The target is an NYN domain-containing protein from an unclassified Hydrogenophaga.

Target sequence: MPKLAHKQQKLAVLIDAENVRHLNLRAILQRAACYGTLLVKRAYADWSLAKMRDYRNVLYENAIEAMQVVSYAKGKNAADIALCLNAMDLVHTGHFDGVCLVSSDSDLTHLALRLRQEGVRVYGFGERQTPRGFVMACSSFIYTDGLGLAKRSHGSA

Starting minibinder: MRLSRAERRRARARRLARFLLRVVYRALGVGDDEDPERFARNPIVRAWARFLSPELRRAFLRAAQ

Predicted starting complex, target first:
């Protein structure tokens, strides 16, 4: 496995789970693993919500930590705030070369810019509707539309 | 003259804490010109601090005063 040594970068993957489809998550992690070793994998949501039930199996199967948030803010969910707080905490305390930020609906522009100021590469993952400011603030951006479709197409052949 | 390693780390924690406080304030709908005393004792700000390790948490709560 010399081509997949992953010794180049140590990565954290932070997922705003309430606006990322659970069916895409395995494909997202596979793509992120191309950039380095995924030392931390965290998904942020209110896991008490019934709509998050299908997501739990995917977290277990991929060894992703479930980070519990409850909305206190005016916004639609609190996951992007918790993600921001944890991202900076990890950067301050940890040994990461990069952070993968997975969110399709949140404007994480300021977080991405701040992470880069701290010397950390930012790999963004999101759907086509991801705010352009966030896309442009990332070191690299990967659109997640259709990442899961490859497995369906392959299965039909 | 020179800051020690510990002083540089604390200064970094203070800068990161101020950034994070702006993130929380924006989510609460607070502009930069809002009354800081109104938010220094905000229970929601304290709830968010729980997502931080002790060093960054202390800097965050101090910045919220």
């Amino acid at each position: 496995m010399p081509k997949l040594a992953h010794k180049q970068q140590k990565l954290a993957v932070l997922i705003d789970a309430e606006n990322v489809r659970h069916l895409n998550l395995r494909a997202i992690l596979q793509r992120a693993a191309c950039y380095g070793t995924l030392l931390v994998k965290r998904a942020y949501a209110d896991w008490s919500l019934a709509k998050m039930r299908d997501y739990r199996n995917v977290l277990y199967e991929n060894a992703i930590e479930a980070m519990q948030v409850v909305s206190y803010a005016k916004g639609k969910n609190a996951a992007d705030i918790a993600l921001c707080l944890n991202a900076m905490d990890l950067v301050h305390t940890g040994h990461f070369d990069g952070v993968c930020l997975v969110s399709s609906d949140s404007d994480l522009t300021h977080l991405a810019l701040r992470l880069r100021q701290e010397g950390v590469r930012v790999y963004g993952f999101g759907e086509r509707q991801t705010p352009r400011g966030f896309v442009m603030a990332c070191s690299s951006f990967i659109y997640t539309d259709g990442l899961g479709l490859a497995k369906r197409s392959h299965g039909s052949a | 003259m020179r800051l020690s390693r510990a002083e540089r780390r604390r200064a970094r924690a203070r800068r990161l804490a101020r950034f994070l406080l702006r993130v929380v304030y924006r989510a609460l709908g607070v502009g930069d010109d809002e009354d800081p005393e109104r938010f220094a004792r905000n229970p929601i700000v304290r709830a968010w601090a729980r997502f931080l390790s002790p060093e960054l948490r202390r800097a965050f709560l101090r910045a919220a005063q």

All structures here are models, and every effect on binding is an estimate that no experiment has tested.

What does F19L/I44F/E55P do to the starting binder? Its Phe19, in helix 1, packs against the target's Met88, His110, Leu111 and Arg114. Ile44, in helix 3, rests on the target's Tyr72, and Glu55, in helix 4, hydrogen bonds to the target's His92.

Prediction: The combination is very harmful, and the model cannot place the binder reliably. Leucine may underfill the space around position 19, and proline cannot make glutamate's hydrogen bond, but these effects cannot be separated. The starting design remains the parent sequence, the best so far and the basis for the next trial.

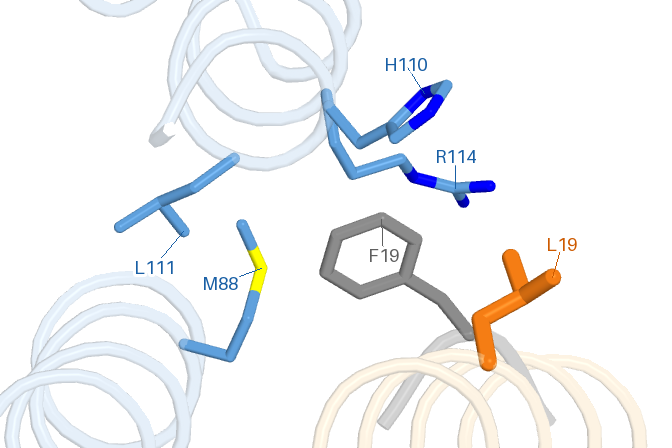
F19L, with the variant laid onto the earlier pose, shows the old side chain in gray, the new in orange and the target's Met88, His110, Leu111 and Arg114 in blue. In every panel, a dashed line is a polar contact in that particular model; the description keeps to bonds found in a majority of the models.

How does W48L fare? The binder's Trp48, in helix 3, lies across the target's Ala78, Ile81, Ala82 and Leu85.

Prediction: Binding is improved, and W48L enters the parent sequence. Leu48 keeps Ile81 and Leu85. The binder's Ala27 and Leu28 now engage the target's Tyr72, and Phe51 reaches the target's Met67, although Phe51 loses Leu85 and Phe19 loses Leu111. Removing the bulky indole probably lets neighboring residues settle onto the target.

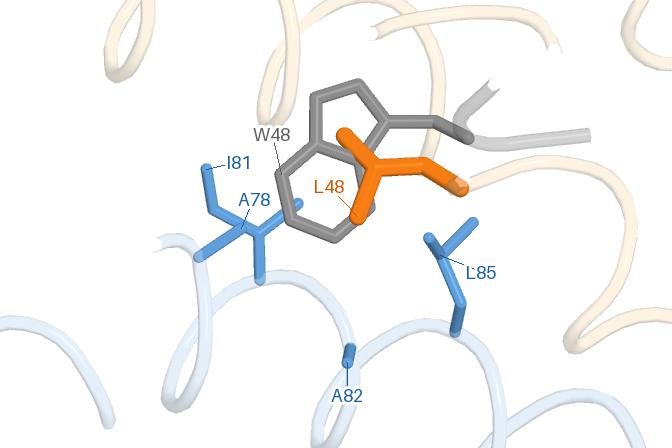
W48L is shown with the target's Ala78, Ile81, Ala82 and Leu85.

What about L28K, in helix 1, where the binder's Leu28 packs against the target's Tyr72?

Prediction: The substitution is harmful and is dropped. Lys28 makes a backbone hydrogen bond to Tyr72, but the packing disappears, as does the backbone bond from the binder's Ala27. The aromatic ring seems better served by a nonpolar neighbor than by a flexible, charged one.

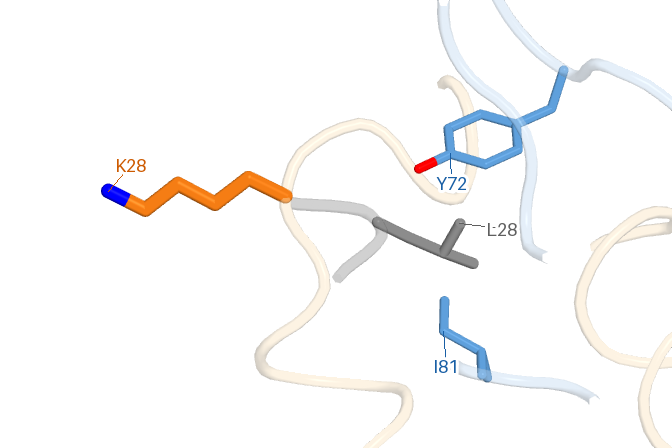
L28K is shown with the target's Tyr72 and Ile81.

What follows from L20F/L48I/L52A? All three binder residues touch the target's Leu85. Leu20, in helix 1, also meets Met88, Leu48 meets Ile81, and Leu52, in the loop after helix 3, meets Asp89.

Prediction: Binding is greatly reduced, with no dependable bound arrangement, so the parent sequence stands. Enlarging, reshaping and trimming side chains around the same target leucine may spoil their fit, though no single substitution can be blamed.

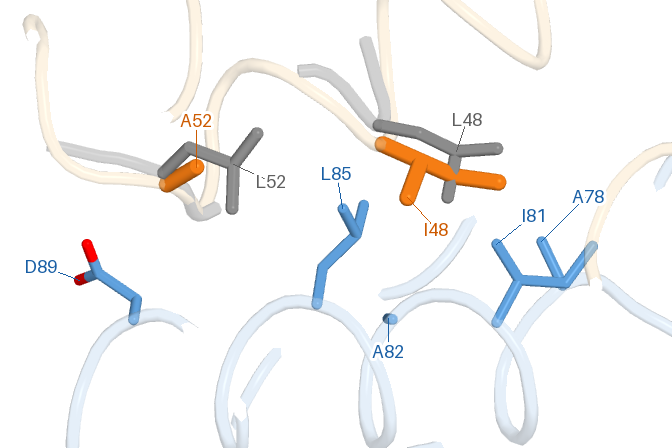
L48I and L52A are shown with the target's Ile81, Ala82, Leu85 and Asp89.

Does I44N matter, given that the binder's Ile44 packs against the target's Tyr72?

Prediction: The substitution is harmless but offers no clear gain, and it is not kept. Asn44 still lies against Tyr72, and the binder's Leu20 picks up the target's Cys84. This contact apparently does not require a hydrophobic side chain.

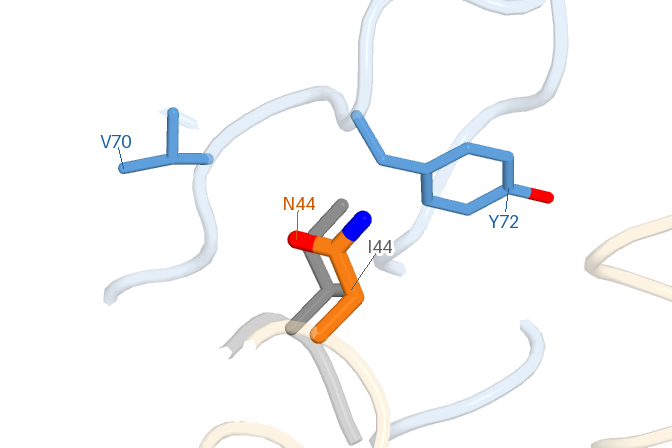
I44N is shown with the target's Val70 and Tyr72.

What happens with R9F? The binder's Arg9, early in helix 1, lies against the target's His92 and hydrogen bonds to its backbone.

Prediction: This substitution alone is very harmful and is discarded. The model finds no convincing placement for the binder. Phenylalanine could offer packing, but its ring cannot donate a hydrogen bond, which suggests that arginine's long polar reach helps anchor this end of the helix.

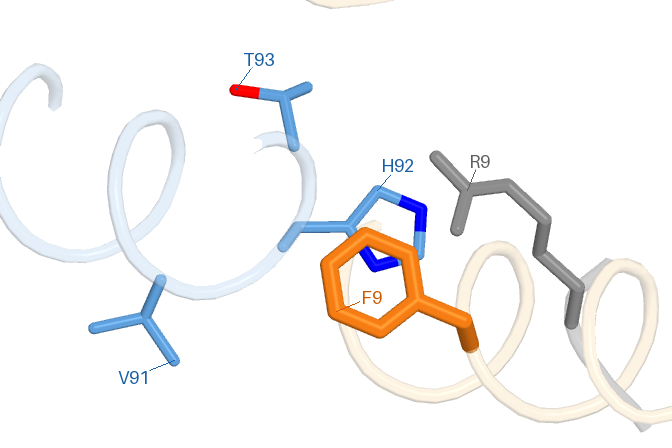
R9F, with the variant laid onto the earlier pose, is shown with the target's Val91, His92 and Thr93.

And R12D, about a turn along the helix? The binder's Arg12 packs against and hydrogen bonds to the target's His92, and forms a salt bridge with the target's Glu118.

Prediction: Binding is sharply reduced, and arginine stays. Asp12 only grazes His92, while the binder's Arg9 loses its hold on His92 and Leu16 parts from Glu118. A short, negative side chain cannot replace the salt bridge and may repel Glu118, loosening the surrounding contacts too.

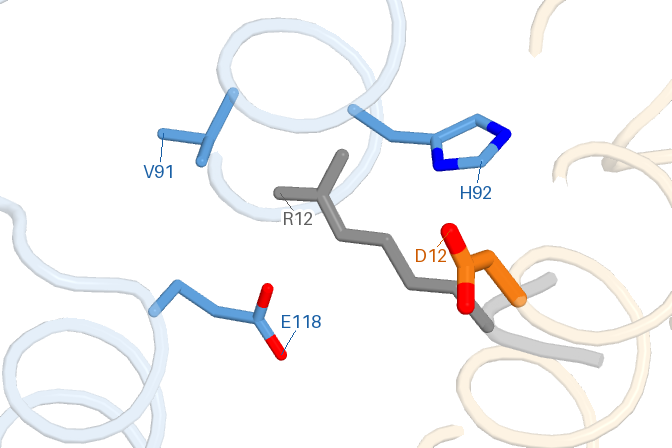
R12D is shown with the target's Val91, His92 and Glu118.

How does I44L compare, replacing the binder's isoleucine against the target's Tyr72 with its isomer?

Prediction: Binding is essentially unchanged, so the parent sequence keeps Ile44. Leucine preserves the Tyr72 contact, and the binder's Phe19 regains the target's Leu111. With asparagine also tolerated, position 44 appears undemanding about both shape and polarity.

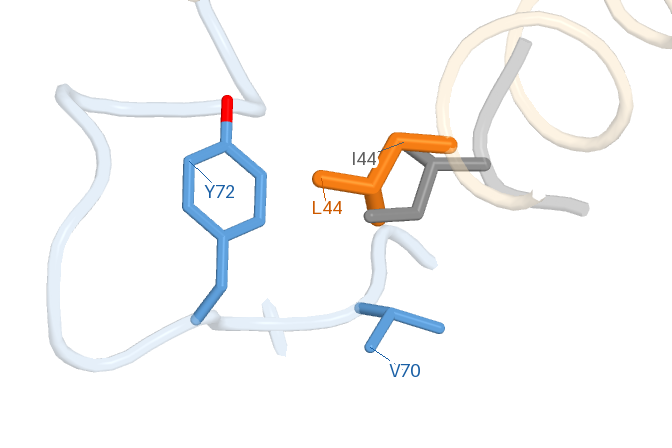
I44L is shown with the target's Val70 and Tyr72.

What does the same kind of exchange do in L16I? The binder's Leu16, in helix 1, touches the target's His92 and Glu118.

Prediction: The substitution is helpful and joins W48L in the parent sequence. Ile16 keeps His92 and trades Glu118 for the target's Met88. The binder's Phe19 gains Leu111 and Leu56 gains His92, while Leu48 loses Leu85. Branching nearer the backbone probably directs the nonpolar side chain toward methionine, a more suitable partner than a carboxylate.

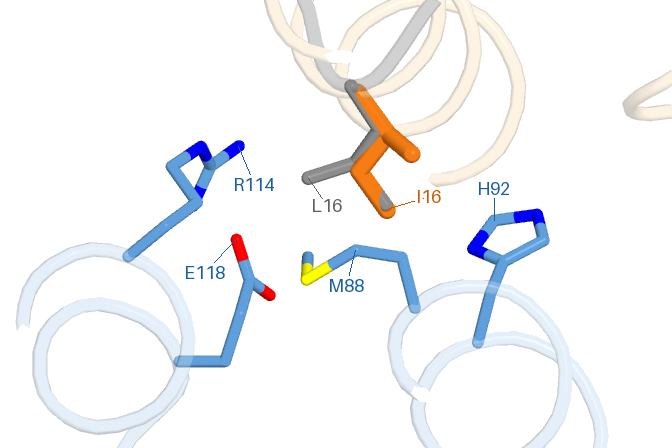
L16I is shown with the target's Met88, His92, Arg114 and Glu118.

What is the effect of R15E/V24I/F51H? In the binder's helix 1, Arg15 sits near the like charge of the target's Arg114, and Val24 brushes Ile81 and Leu85. Phe51, in helix 3, packs against the target's Tyr44, Met67, Val69, Ala82 and Asn86, with a backbone hydrogen bond to Asn86.

Prediction: Binding is much reduced, and the set is rejected. Glu15 hardly reaches Arg114, and although Ile24 packs against Ile81, His51 only skims the target's Gln68, Asn86 and Asp89. Losing phenylalanine's broad, mostly nonpolar contact is a plausible cause, but F51H is not tested alone.

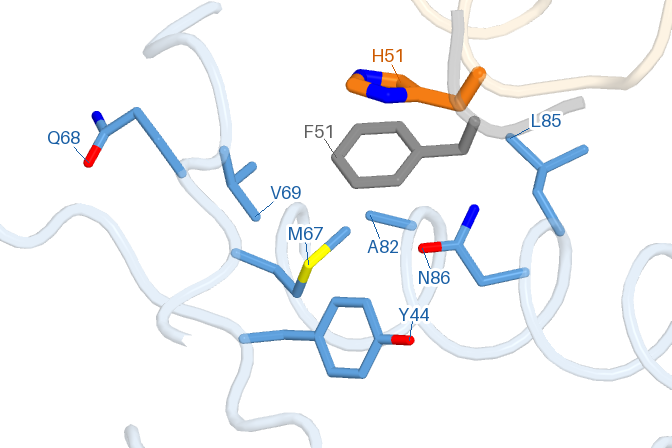
F51H is shown with the target's Tyr44, Met67, Val69, Ala82 and Asn86.

Where does R15W/A27L/L56N lead? The binder's Arg15 is near the target's Arg114, Ala27 in helix 1 packs against the target's Ile81, and Leu56 in helix 4 touches the target's Asp89 and His92.

Prediction: Together these are very harmful, and none is retained. No trustworthy complex emerges, so there are no new contacts to explain the result. The larger residues might crowd the interface, or asparagine might forfeit useful packing.

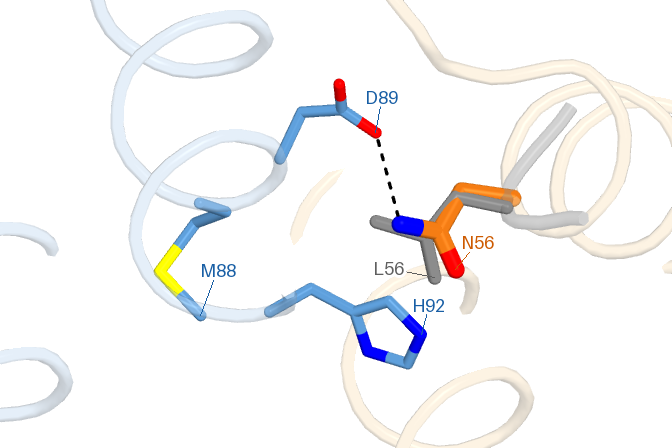
L56N is shown with the target's Met88, Asp89 and His92.

What of L52I, in the binder's loop, where Leu52 packs against the target's Leu85 and Asp89?

Prediction: The exchange is harmless, with no advantage that would alter the parent sequence. Ile52 keeps both partners. The binder's Leu48 regains Leu85, while Phe51 stops packing against the target's Asn86. An aliphatic side chain of the same size seems to do the same job.

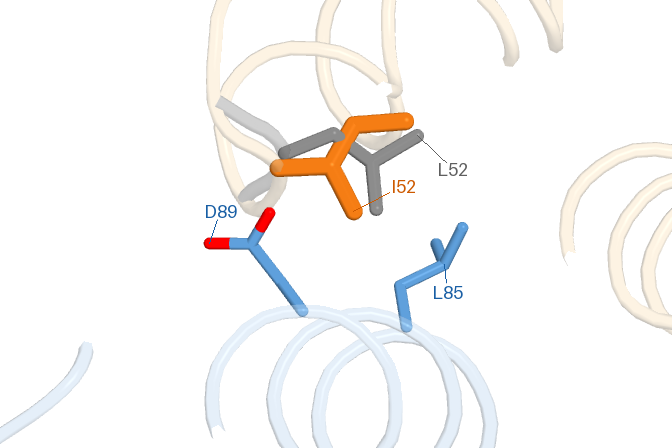
L52I is shown with the target's Leu85 and Asp89.

And if the same leucine, against the target's Leu85 and Asp89, undergoes L52H?

Prediction: Binding is greatly reduced, so Leu52 remains. His52 makes a backbone hydrogen bond to Asp89 but loses leucine's packing. The binder's Phe51 now meets Asp89 and leaves the target's Tyr44, Met67 and Ala82. A polar ring here probably shifts the loop and draws its neighbor off a valuable surface.

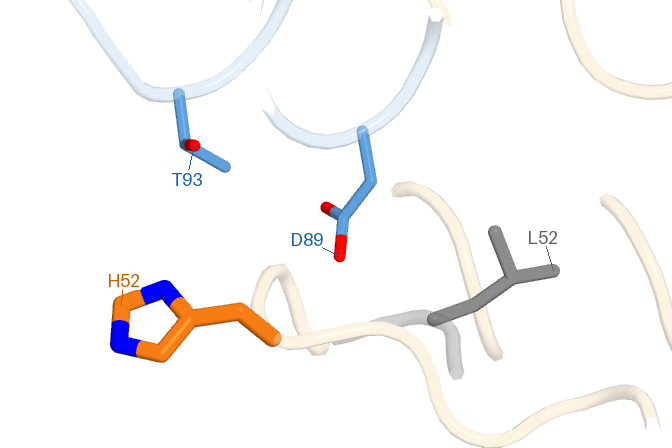
L52H, with the old binder laid onto the new pose, is shown with the target's Asp89 and Thr93.

How does R9Q/F19Y/L52F turn out? The binder's Arg9 bonds to the backbone of the target's His92, Phe19 lies among the target's Met88, His110, Leu111 and Arg114, and Leu52 touches Leu85 and Asp89.

Prediction: The set is very harmful and is left behind. Gln9 scarcely contacts His92, and Phe52 keeps only Leu85. Tyr19 retains most of its packing and hydrogen bonds to the Leu111 backbone. The lost Arg9 bond would fit the R9F result, though either of the other substitutions may contribute.

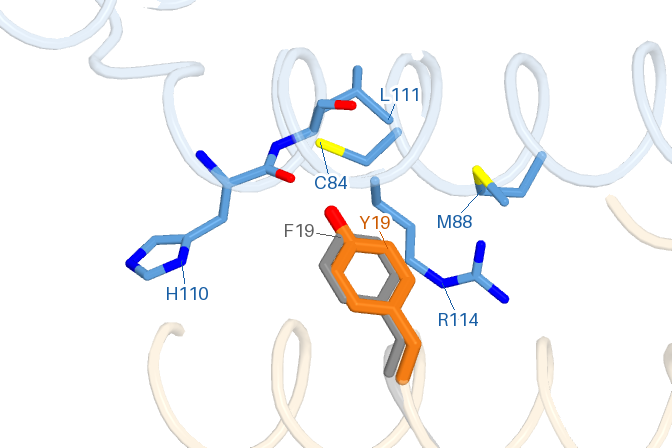
F19Y is shown with the target's Met88, His110, Leu111 and Arg114.

What do the valines of A13V/L48V/A49V bring? The binder's Ala13, in helix 1, lightly touches the target's His92. In helix 3, Leu48 packs against the target's Ile81 and Ala82, and Ala49 grazes Leu85.

Prediction: Binding is about unchanged, and the parent sequence stays as it is. Val13 packs against His92, Val48 reaches Ile81, Ala82 and Leu85, and Val49 remains marginal. The binder's Leu28 loses the target's Tyr72. Gains and losses may cancel, but a smaller aliphatic residue at 48 is tolerated in this company.

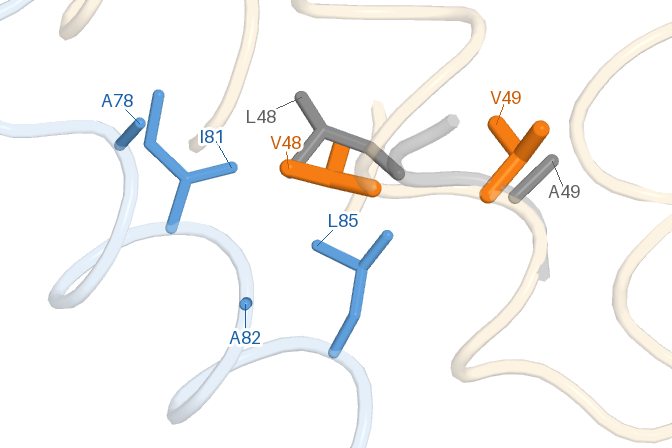
L48V and A49V are shown with the target's Ala78, Ile81, Ala82 and Leu85.

What does I44N do now that the parent sequence carries L16I? The binder's Ile44 still rests on the target's Tyr72.

Prediction: It is again harmless without being helpful, and is not adopted. Asn44 maintains the Tyr72 contact, supporting the view that this position accepts varied chemistry.

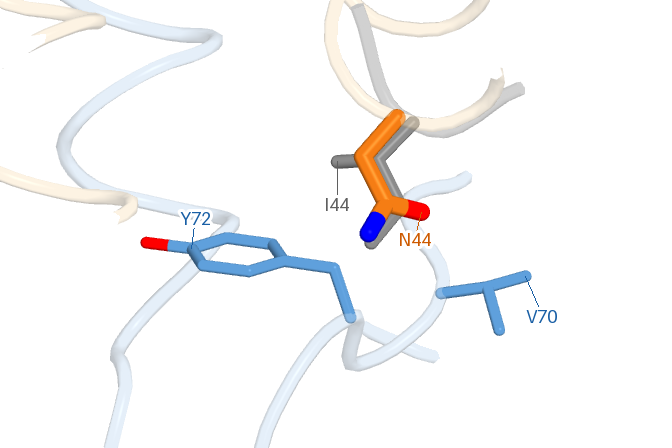
I44N is shown with the target's Val70 and Tyr72.

What about V23A/I44N/A49L? The binder's Val23, in helix 1, packs against the target's Cys84, Ile44 meets Tyr72, and Ala49 just brushes Leu85.

Prediction: Binding is improved, and all three enter the parent sequence. Ala23 only grazes the target's Ile81 and Cys84, Asn44 stays on Tyr72, and Leu49 has no consistent target contact. The binder's Val24 now packs against Ile81. Since I44N alone is neutral, the gain probably involves the other substitutions. Alanine may let helix 1 settle closer, or leucine may support the binder's own fold, but the contacts do not decide the matter.

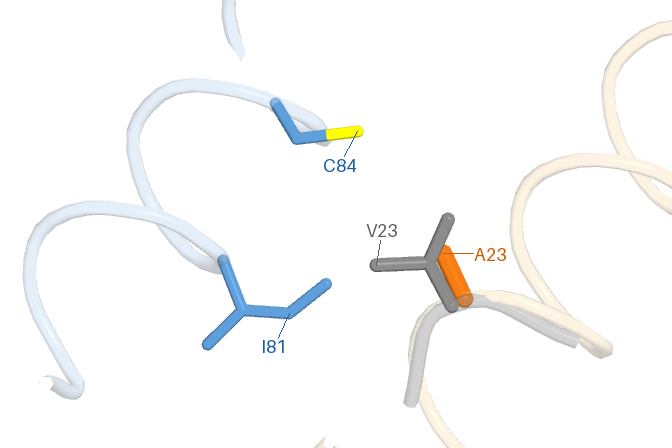
V23A is shown with the target's Ile81 and Cys84.

This design, carrying L16I/V23A/I44N/W48L/A49L, is the best overall. Its predicted binding is greatly improved over the start, and its interface is modeled with confidence.

Final sequence: MRLSRAERRRARARRIARFLLRAVYRALGVGDDEDPERFARNPNVRALLRFLSPELRRAFLRAAQ

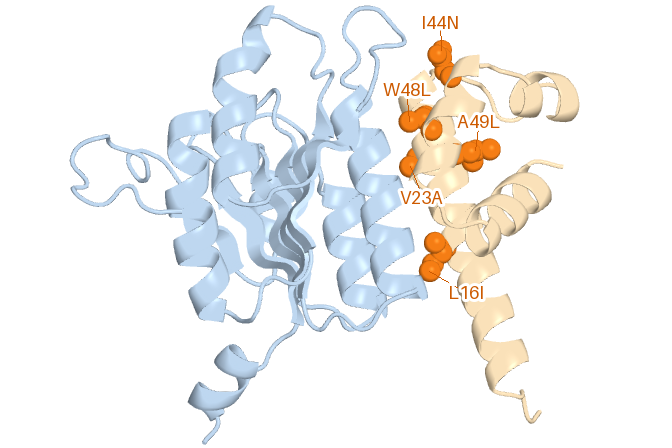
The whole final complex is shown with the target in pale blue, the binder in pale orange and the side chains that differ from the start as orange spheres.

What, then, does this target want from a binder? The predictions favor well-fitted nonpolar side chains along the target helix that bears Ile81, Cys84, Leu85 and Met88. In the binder, that means isoleucine at 16, leucine rather than tryptophan at 48, and leucine or isoleucine at 52, alongside Leu20 and Val24. The binder's Phe19 covers the target surface around Met88, His110 and Leu111, and Phe51 covers the one around Tyr44, Met67 and Val69. Both look worth keeping, although they are only replaced in combinations.

At one end of the interface, the predictions favor arginines at binder positions 9 and 12, reaching the target's His92 and Glu118, while Ser53 and Glu55 supply hydrogen bonds to the target's Asp89 and His92. At the other end, the target's Tyr72 prefers leucine to lysine at position 28 but accepts isoleucine, leucine or asparagine at 44. The predictions argue against phenylalanine at 9, an acidic residue at 12 and histidine at 52, and against giving up nonpolar packing for a backbone hydrogen bond.